Replacements at the interface between a nanobody and a colicin D immunity protein domain

The target is a colicin D immunity protein domain-containing protein from Pasteurellaceae.

Target sequence: MTELLKLAIDFHNKKISVNEFQELYLDKWNGGTKGATQDEQNKEISIYYATECYNPNGIYLHNGEIDEVQLRKEIAEHLRELKLVD

Starting nanobody, numbered sequentially along the chain: EVQLVESGGGLVQPGGSLRLSCAASGRTDNVWYVGWYRQAPGKGRELVAGISLIRGRIGYADSVKGRFTISRDNAKNTLYLQMNSLRPEDTAVYYCAFVGPEEGSPVRRVNPYWGQGTLVTVSS

Predicted complex (target, then binder):
Amino acid sequence: MTELLKLAIDFHNKKISVNEFQELYLDKWNGGTKGATQDEQNKEISIYYATECYNPNGIYLHNGEIDEVQLRKEIAEHLRELKLVD
Amino acid sequence: EVQLVESGGGLVQPGGSLRLSCAASGRTDNVWYVGWYRQAPGKGRELVAGISLIRGRIGYADSVKGRFTISRDNAKNTLYLQMNSLRPEDTAVYYCAFVGPEEGSPVRRVNPYWGQGTLVTVSS
């Protein structure tokens, strides 16, 4: 299990806040984990995409931005497809 | 729907430089991420450098920071990788990727388009 996917699992399990997750994921992300499967890398990139689109100020979303509810939905789906969460 | 052609690979001595190009054609208007990946013999594909077009972030693998520079020419729809101070461990087939959303998905999914690759060999 990659460091990025472990971070996403911790966020999914509410071990870290959404703003902590965004900061950590974007800071750790360097294009995907070396040695990860292609499917894992695609999910890491998809999660990066969603996390870049997350705006902490959900009231003032610009075009293409998402709030925490949508971010959690998208990350959960990616993790389920990898069979890493229920 | 996107076609990618890499060029600029070749044989180079350690410490040398190469510049890779990736010419894109087709529908690139919804691409949000572009990058260079590489795959060494017997190893998995790994990212080398990438540009997120959402926030303009540029990222590099730790192994290439300070030596490689990714850049983009929007007018020519071309992605570049300047590789300096090359090492034998940089030997790999280099692929460019243009990544956009997969249509019809309620969540953000990627749909990467890949080129056929260009070989870089750094002989020691």

Both the structures and the binding outcomes described here were computed from modelled interfaces, and none was measured.

The first round tries p.Pro112Arg, in CDR3. Pro112 makes only marginal contact with the target's Asn42. The complex between the target and the p.Pro112Arg variant is predicted to bind less tightly than the working design, so Pro112 stays. The model finds no placement for the variant that it trusts, so there are no new contacts to read. A long, charged side chain may simply be hard to fit where a compact one sat.

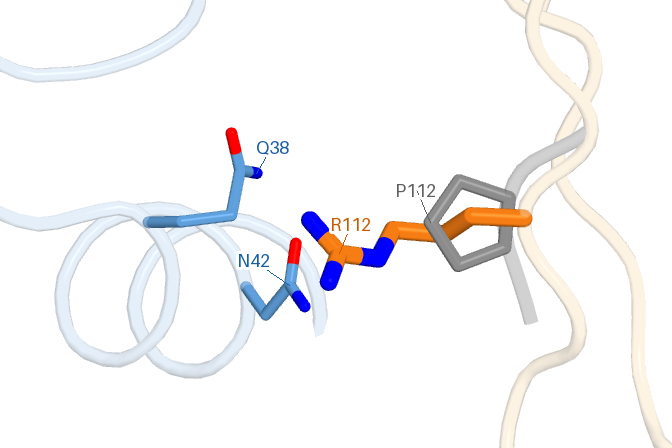
The p.Pro112Arg variant laid onto the earlier design's pose, with the old side chain gray, the new one orange and the target's Gln38 and Asn42 blue. Each close-up shows one of several predicted models, with close polar atoms joined by dashes; the text goes by what most predictions agree on, which may be fewer bonds.

The next round pairs p.Trp32Phe in CDR1 with p.Arg108Pro in CDR3. Trp32 lies against the target's Ile45, Tyr48 and Tyr49. Arg108 packs against the target's Tyr49, Ala50, Cys53 and Glu74, forms a salt bridge with Glu74, and hydrogen-bonds through its side chain to the backbone of Gly64 and through its own backbone to Glu74 and His78. Assuming the binder acquires p.Trp32Phe+p.Arg108Pro, the complex with the target is expected to be less stable, and the working design is unchanged. Neither new residue is placed with confidence. Proline cannot replace arginine's charge, which probably matters beside Glu74, but the pair doesn't show which replacement does the harm.

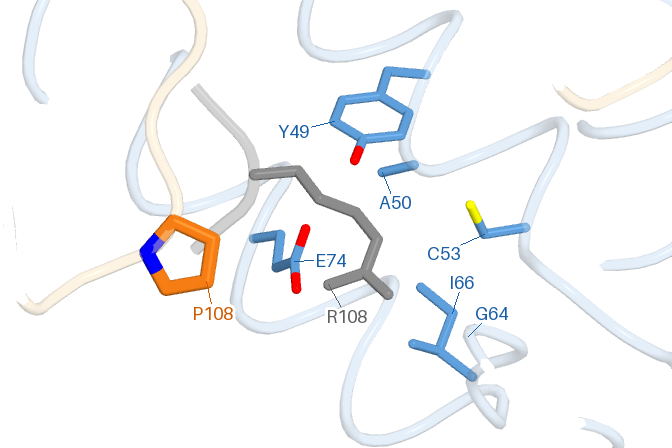
The p.Arg108Pro replacement laid onto the earlier design's pose, with the target's Tyr49, Ala50, Cys53, Gly64, Ile66 and Glu74.

Now p.Arg108Pro is combined with p.Val110Pro, two positions along CDR3. Arg108 has the contacts just described; Val110 packs against the target's Asn42, Ile45 and Ser46, and its backbone hydrogen-bonds to Ser46. In the p.Arg108Pro+p.Val110Pro variant, the bond with the target is predicted to be much weaker than in the working design, which is kept. Again the model offers no reliable placement. Proline has no backbone N-H to give to a hydrogen bond and stiffens the chain, so two of them may disturb this stretch of the loop, though their separate shares are unknown.

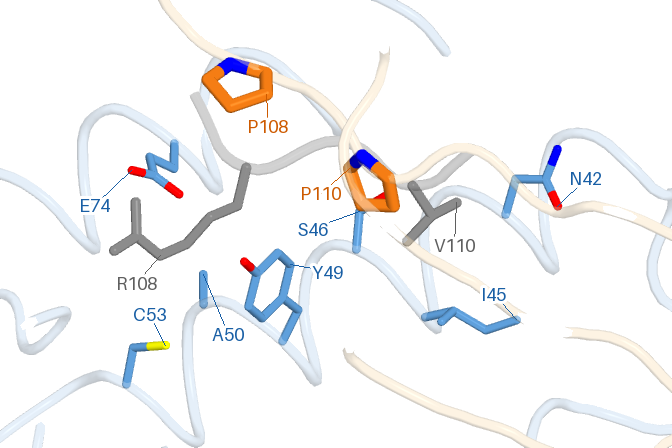
The p.Arg108Pro+p.Val110Pro variant laid onto the earlier design's pose, with the target's Asn42, Ile45, Ser46, Tyr49, Ala50, Cys53 and Glu74.

The next replacement is p.Gly56Asp, in CDR2, where Gly56 has no steady contact with the target. The complex between the target and the p.Gly56Asp variant is predicted to bind more tightly than the working design, and Asp56 is carried forward. Asp56 doesn't touch the target steadily either. Elsewhere, the binder's Tyr37 now packs on the target's Gly31, while Val110 gives up Asn42 and gains Tyr49. These small shifts don't clearly explain the gain.

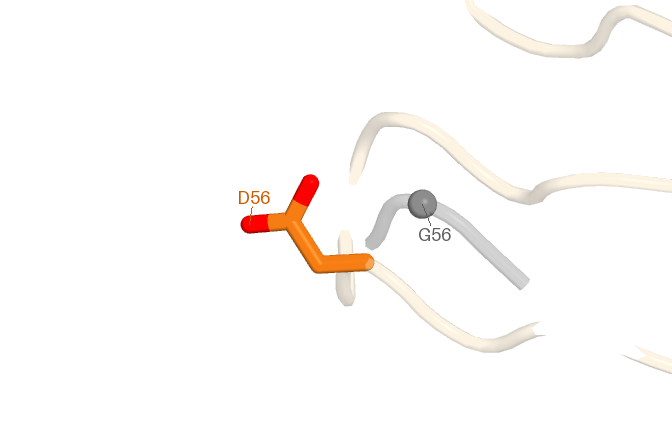
Close-up of p.Gly56Asp, with no target residue close enough to be drawn.

Position 32 comes up alone in p.Trp32Tyr. Trp32 still rests on the target's Ile45, Tyr48 and Tyr49. Assuming the binder acquires p.Trp32Tyr, the complex with the target is predicted to be far less stable, so Trp32 stays. No trustworthy pose emerges. One plausible reason is that tyrosine brings a polar hydroxyl to a surface that includes the greasy Ile45.

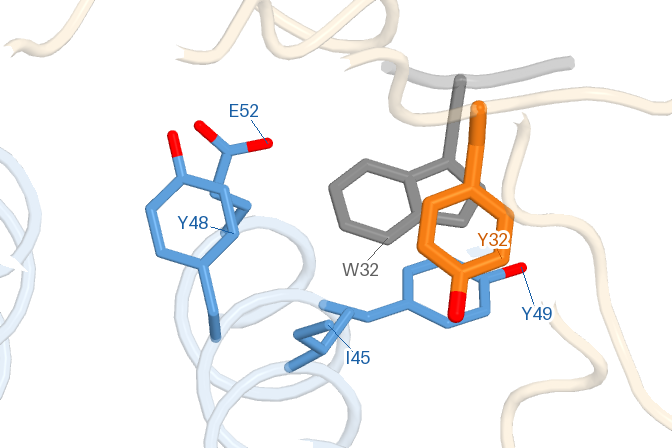
Close-up of p.Trp32Tyr with the target's Ile45, Tyr48, Tyr49 and Glu52.

In CDR2, p.Ser52Trp replaces a small residue that hydrogen-bonds to the target's Glu52. In the p.Ser52Trp variant, the bond with the target is expected to be much weaker than in the working design, and Ser52 is retained. The model can't place the tryptophan confidently. Its broad, rigid ring system is probably too bulky for a site occupied by serine.

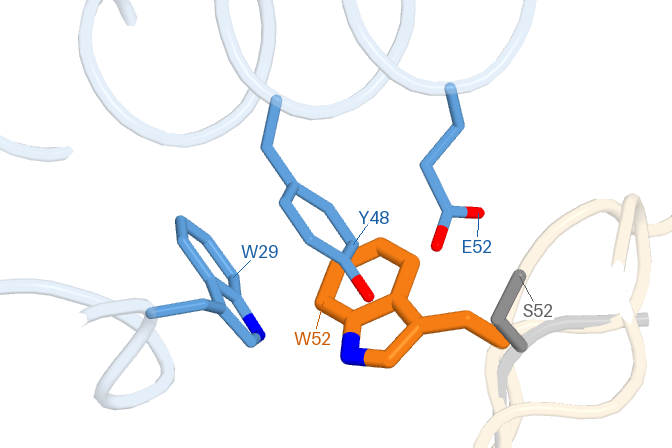
The p.Ser52Trp variant laid onto the earlier design's pose, with the target's Trp29, Tyr48 and Glu52.

Two replacements then arrive together: p.Trp32Phe in CDR1 and p.Val99Ile in CDR3. Trp32 packs against the target's Ile45, Tyr48 and Tyr49, while Val99 only grazes Ile45. The complex between the target and the p.Trp32Phe+p.Val99Ile variant is predicted to bind more tightly than the working design, and both replacements are carried forward. Phe32 keeps all three of tryptophan's contacts, and Ile99 now packs properly on Ile45. Around them, Tyr33 moves from Tyr48 to Trp29, Ser52 switches its hydrogen bond from Glu52 to Tyr48, Arg57 gains one to the backbone of Leu26, and Ile54 leaves Tyr49. Fuller nonpolar contact with Ile45 may help, but the credit belongs to the pair.

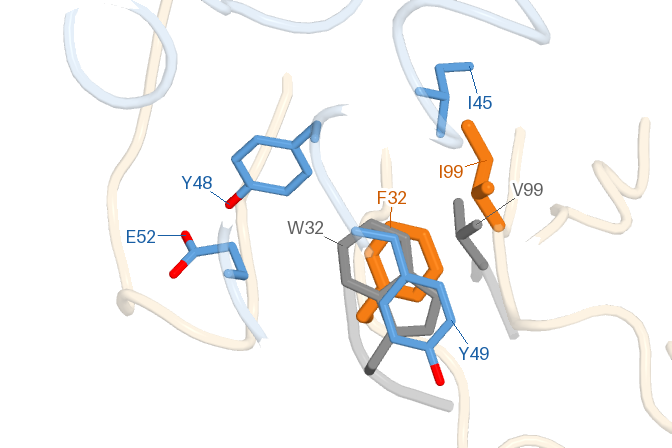
Close-up of p.Trp32Phe+p.Val99Ile with the target's Ile45, Tyr48, Tyr49 and Glu52.

Next to Phe32, p.Tyr33Leu changes a CDR1 residue that packs on the target's Trp29 and Gly31. Assuming the binder acquires p.Tyr33Leu, the complex with the target is predicted to be about as stable as before, and the working design keeps Tyr33. Leu33 holds on to Trp29 and exchanges Gly31 for Ile45. Either side chain offers a sizeable nonpolar surface, which may be what this position needs.

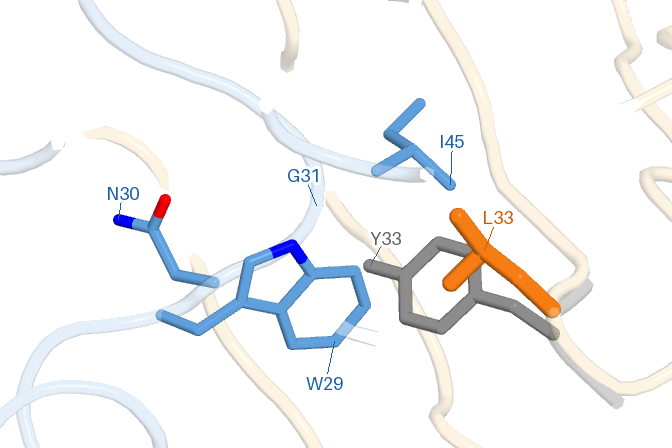
Close-up of p.Tyr33Leu with the target's Trp29, Asn30, Gly31 and Ile45.

Back in CDR2, p.Ser52Thr acts on a serine that now hydrogen-bonds to the target's Tyr48. In the p.Ser52Thr variant, the bond with the target is predicted to be about as strong as in the working design, and Ser52 remains. Thr52 packs on Trp29 and Tyr48, but the hydrogen bond is no longer seen. The extra methyl group's packing may offset that loss.

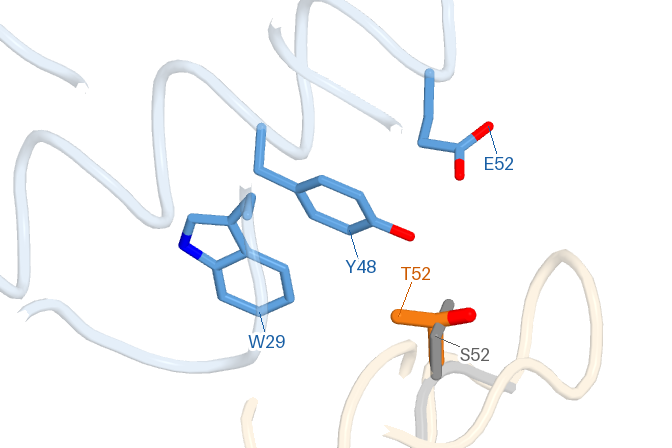
Close-up of p.Ser52Thr with the target's Trp29, Tyr48 and Glu52.

In p.Tyr33Asp, the tyrosine that packs on the target's Trp29 and Gly31 gives way to a short acid. The complex between the target and the p.Tyr33Asp variant is predicted to bind much less tightly than the working design, so Tyr33 stays. The new residue has no dependable placement. A negative charge is likely a poor substitute for an aromatic ring beside Trp29.

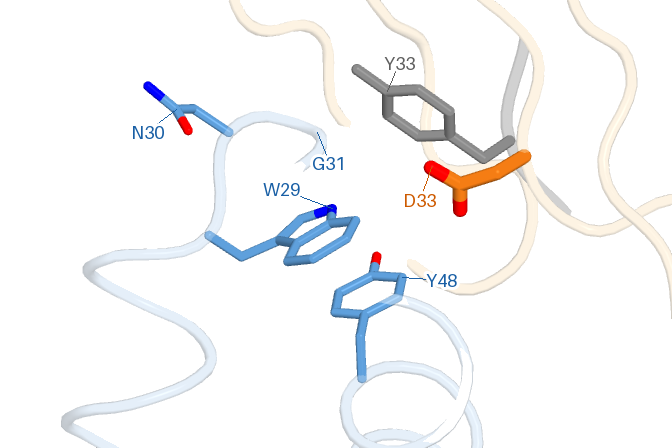
Close-up of p.Tyr33Asp with the target's Trp29, Asn30, Gly31 and Tyr48.

The following round joins p.Phe32Val to p.Ile99Tyr. Phe32 packs on the target's Ile45, Tyr48 and Tyr49, and Ile99 on Ile45. Assuming the binder acquires p.Phe32Val+p.Ile99Tyr, the complex with the target is expected to be less stable, and neither replacement is kept. Val32 reaches only Tyr49, while Tyr99 still covers Ile45. Tyr33 gains Ile45, Ser52 packs on Tyr48 and Ile54 on Tyr49, but Pro101 loses Tyr49. Valine's smaller side chain may leave part of the surface uncovered, although the effect of Tyr99 can't be separated from it.

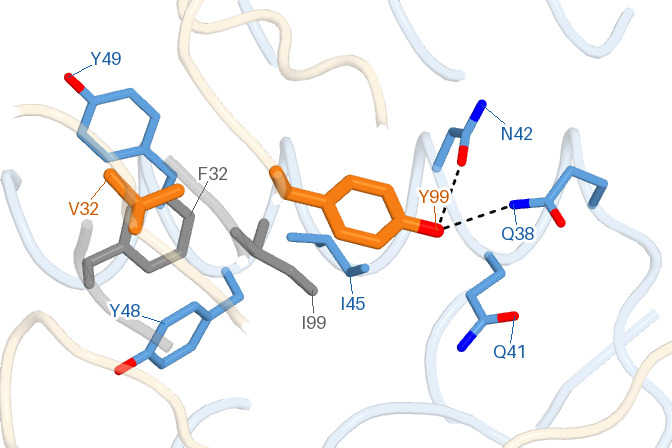
Close-up of p.Phe32Val+p.Ile99Tyr with the target's Gln38, Gln41, Asn42, Ile45, Tyr48 and Tyr49.

With p.Tyr33Asn, the CDR1 residue facing the target's Trp29 and Gly31 becomes small and polar without carrying a charge. In the p.Tyr33Asn variant, the bond with the target is predicted to be weaker than in the working design, which stands. Asn33 leaves both residues and only brushes Tyr48. Phe32 also loses Ile45 and Tyr48, and Leu47 loses Gly31. New contacts appear in CDR2: Ser52 hydrogen-bonds to the target's Glu52, Arg55 to that residue's backbone, and Ile54 packs on Tyr49. They seem not to make up for the lost nonpolar packing.

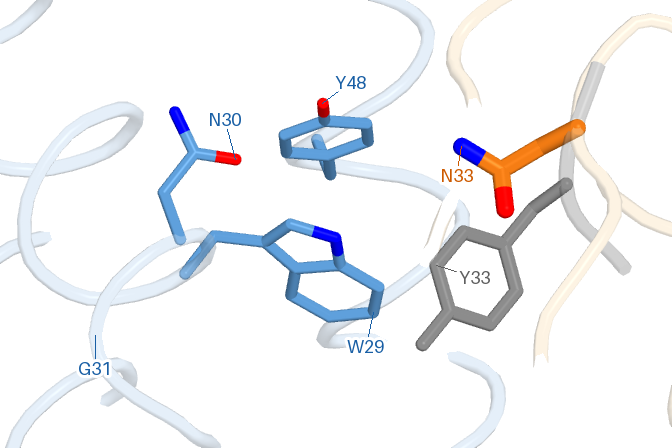
Close-up of p.Tyr33Asn with the target's Trp29, Asn30, Gly31 and Tyr48.

In CDR3, p.Ile99Arg replaces the isoleucine that packs on the target's Ile45. The complex between the target and the p.Ile99Arg variant is predicted to bind much less tightly than the working design, and Ile99 is retained. Arg99 can't be placed with confidence. Putting a positive charge against a nonpolar side chain is the likely problem.

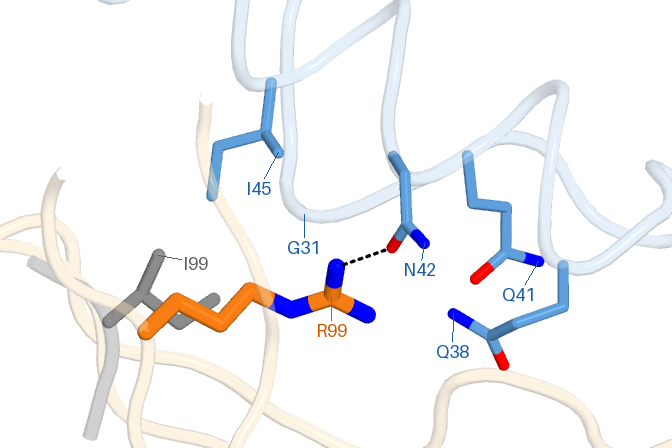
Close-up of p.Ile99Arg with the target's Gly31, Gln38, Gln41, Asn42 and Ile45.

Then p.Ile99Val is paired with p.Arg109Tyr. Ile99 packs on the target's Ile45. Arg109, also in CDR3, forms salt bridges with Glu77 and Glu81 and packs on His78, though it sits close to the like charge of Lys43. Assuming the binder acquires p.Ile99Val+p.Arg109Tyr, the complex with the target is predicted to be far less stable, so both original residues remain. Val99 still packs on Ile45, and Tyr109 packs on His78 and Glu81 and hydrogen-bonds to Glu81. The loss of both salt bridges is the more obvious suspect, but the pair leaves this unproven.

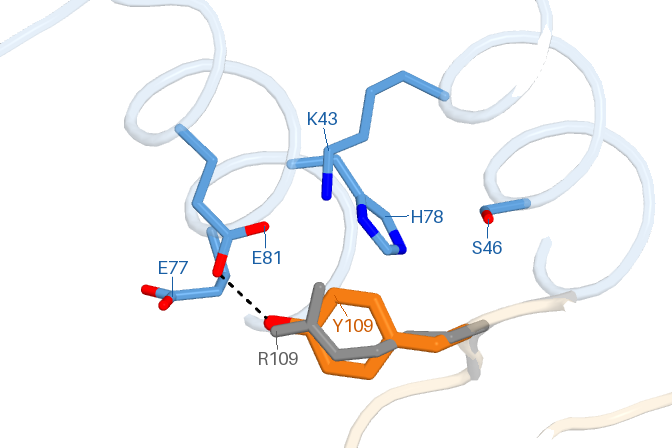
Close-up of p.Arg109Tyr with the target's Lys43, Ser46, Glu77, His78 and Glu81.

Position 112 returns with p.Pro112Ile, where the proline still makes only slight contact with the target's Asn42. In the p.Pro112Ile variant, the bond with the target is predicted to be stronger than in the working design, and Ile112 is carried forward. It packs on Ile45, and Val110 gains contact with Tyr49. A nonpolar side chain suits Ile45, which probably contributes.

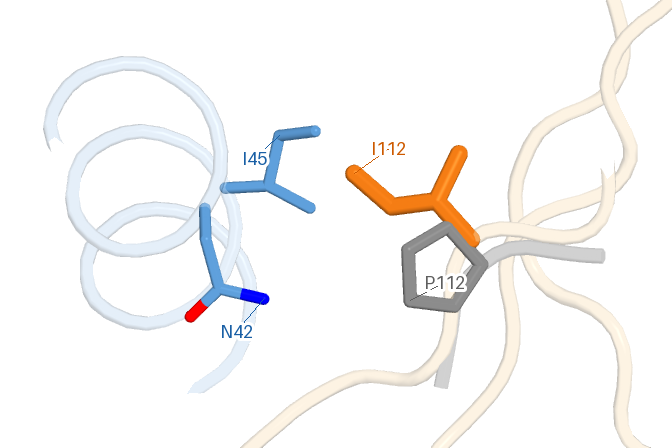
Close-up of p.Pro112Ile with the target's Asn42 and Ile45.

Tyrosine is tested again at position 32, this time as p.Phe32Tyr. Phe32 packs on the target's Ile45, Tyr48 and Tyr49. The complex between the target and the p.Phe32Tyr variant is predicted to bind much less tightly than the working design, which keeps Phe32. Tyr32 retains only Tyr49. Ser52 gains a hydrogen bond to the target's Glu52, and Arg55 one to that residue's backbone. Since the two rings differ only by a hydroxyl, its polarity is the likely cause.

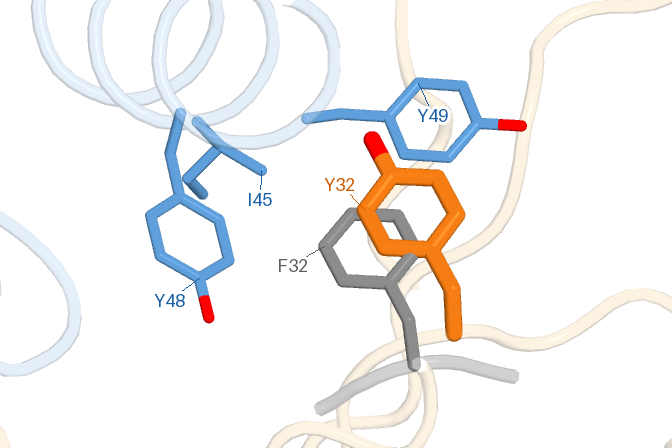
Close-up of p.Phe32Tyr with the target's Ile45, Tyr48 and Tyr49.

Arginine 108 is next, in p.Arg108Gly. It packs on the target's Tyr49, Ala50 and Glu74, forms a salt bridge with Glu74, hydrogen-bonds to the backbone of Gly64, and uses its own backbone to reach Glu74 and His78. Assuming the binder acquires p.Arg108Gly, the complex with the target is expected to be less stable, and Arg108 stays. Gly108 merely skims Ser46, Glu74 and His78. Val107 gains a backbone hydrogen bond to His78 but leaves Glu74, Pro106 loses its backbone hydrogen bond to Gln70, and Val110 loses Tyr49. Removing the charged side chain removes the salt bridge, a likely part of the cost.

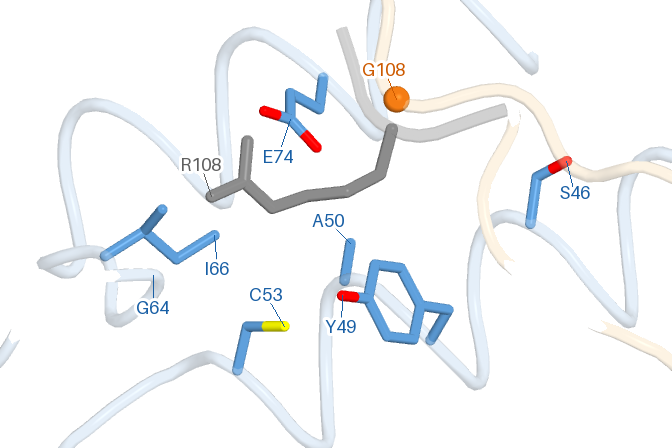
Close-up of p.Arg108Gly with the target's Ser46, Tyr49, Ala50, Cys53, Gly64, Ile66 and Glu74.

The replacement p.Phe32Leu keeps position 32 nonpolar but removes the ring that packs on the target's Ile45, Tyr48 and Tyr49. In the p.Phe32Leu variant, the bond with the target is predicted to be weaker than in the working design, so Phe32 remains. Leu32 touches only Tyr49. Val110 gains a backbone hydrogen bond to Ser46, while Arg108 no longer packs on Glu74. Leucine probably lacks the flat aromatic surface that phenylalanine offers the two tyrosines.

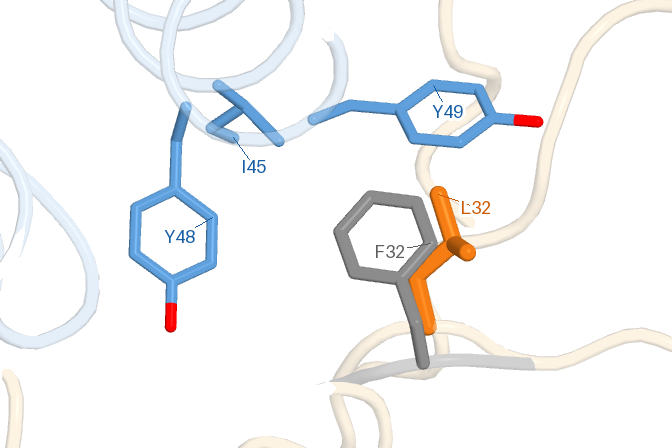
Close-up of p.Phe32Leu with the target's Ile45, Tyr48 and Tyr49.

In p.Ser52Lys, the CDR2 serine that hydrogen-bonds to the target's Tyr48 becomes a long, positively charged residue. The complex between the target and the p.Ser52Lys variant is predicted to bind more tightly than the working design, and Lys52 is carried forward. Its side chain hydrogen-bonds to the backbone of Leu26 and Trp29 and packs on Trp29, Asn30 and Tyr48, although Glu46 stops packing on Lys34. Lysine's length and flexibility likely let it reach partners that serine can't.

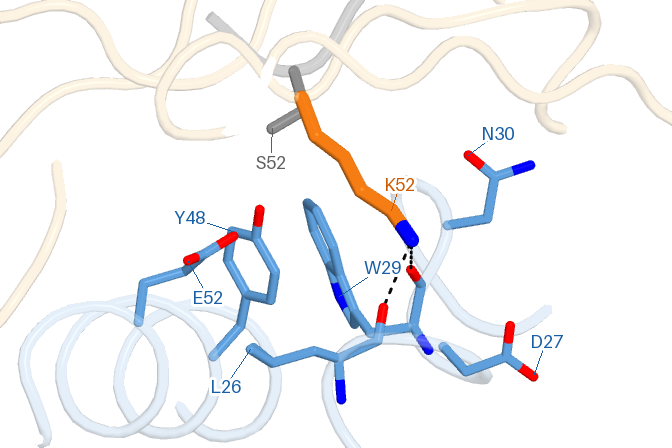
Close-up of p.Ser52Lys with the target's Leu26, Asp27, Trp29, Asn30, Tyr48 and Glu52.

The best design overall therefore carries p.Trp32Phe, p.Ser52Lys, p.Gly56Asp, p.Val99Ile and p.Pro112Ile, and its predicted binding is far better than that of the starting nanobody.

Final nanobody: EVQLVESGGGLVQPGGSLRLSCAASGRTDNVFYVGWYRQAPGKGRELVAGIKLIRDRIGYADSVKGRFTISRDNAKNTLYLQMNSLRPEDTAVYYCAFIGPEEGSPVRRVNIYWGQGTLVTVSS

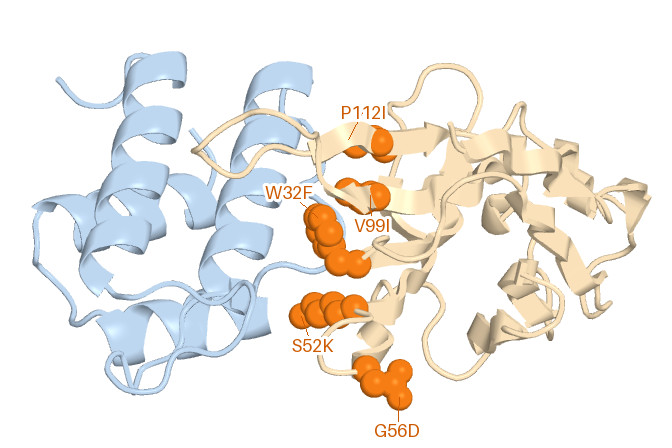
The whole final complex, with the target pale blue, the binder pale orange and the side chains that differ from the start shown as orange spheres.

What the predictions favor on this target is, first, a nonpolar cluster around its Ile45. Phenylalanine suits position 32, where tyrosine fares far worse and leucine worse; valine also loses, though only alongside Tyr99. Isoleucine works at 99, where arginine is strongly disfavored, but its gain over valine was seen only together with Phe32. Isoleucine is also favored at 112, where arginine is not.

Beside the target's Trp29, position 33 needs a large, mostly nonpolar side chain. Tyrosine and leucine are predicted to be about equal, asparagine is worse and aspartate much worse. Position 52 accepts serine or threonine and does better with lysine, which reaches the backbone of the target's loop; rigid, bulky tryptophan is best avoided.

At the acidic end of the site, the predictions favor keeping Arg108 against the target's Glu74, since even glycine alone costs binding. Keeping Arg109 near Glu77 and Glu81 also looks prudent, though its replacement was tried only with a change at 99. Prolines at 108 and 110 look risky, again on the evidence of pairs. Finally, Asp56 is favored without touching the target steadily, a reminder that contacts alone don't account for every predicted gain.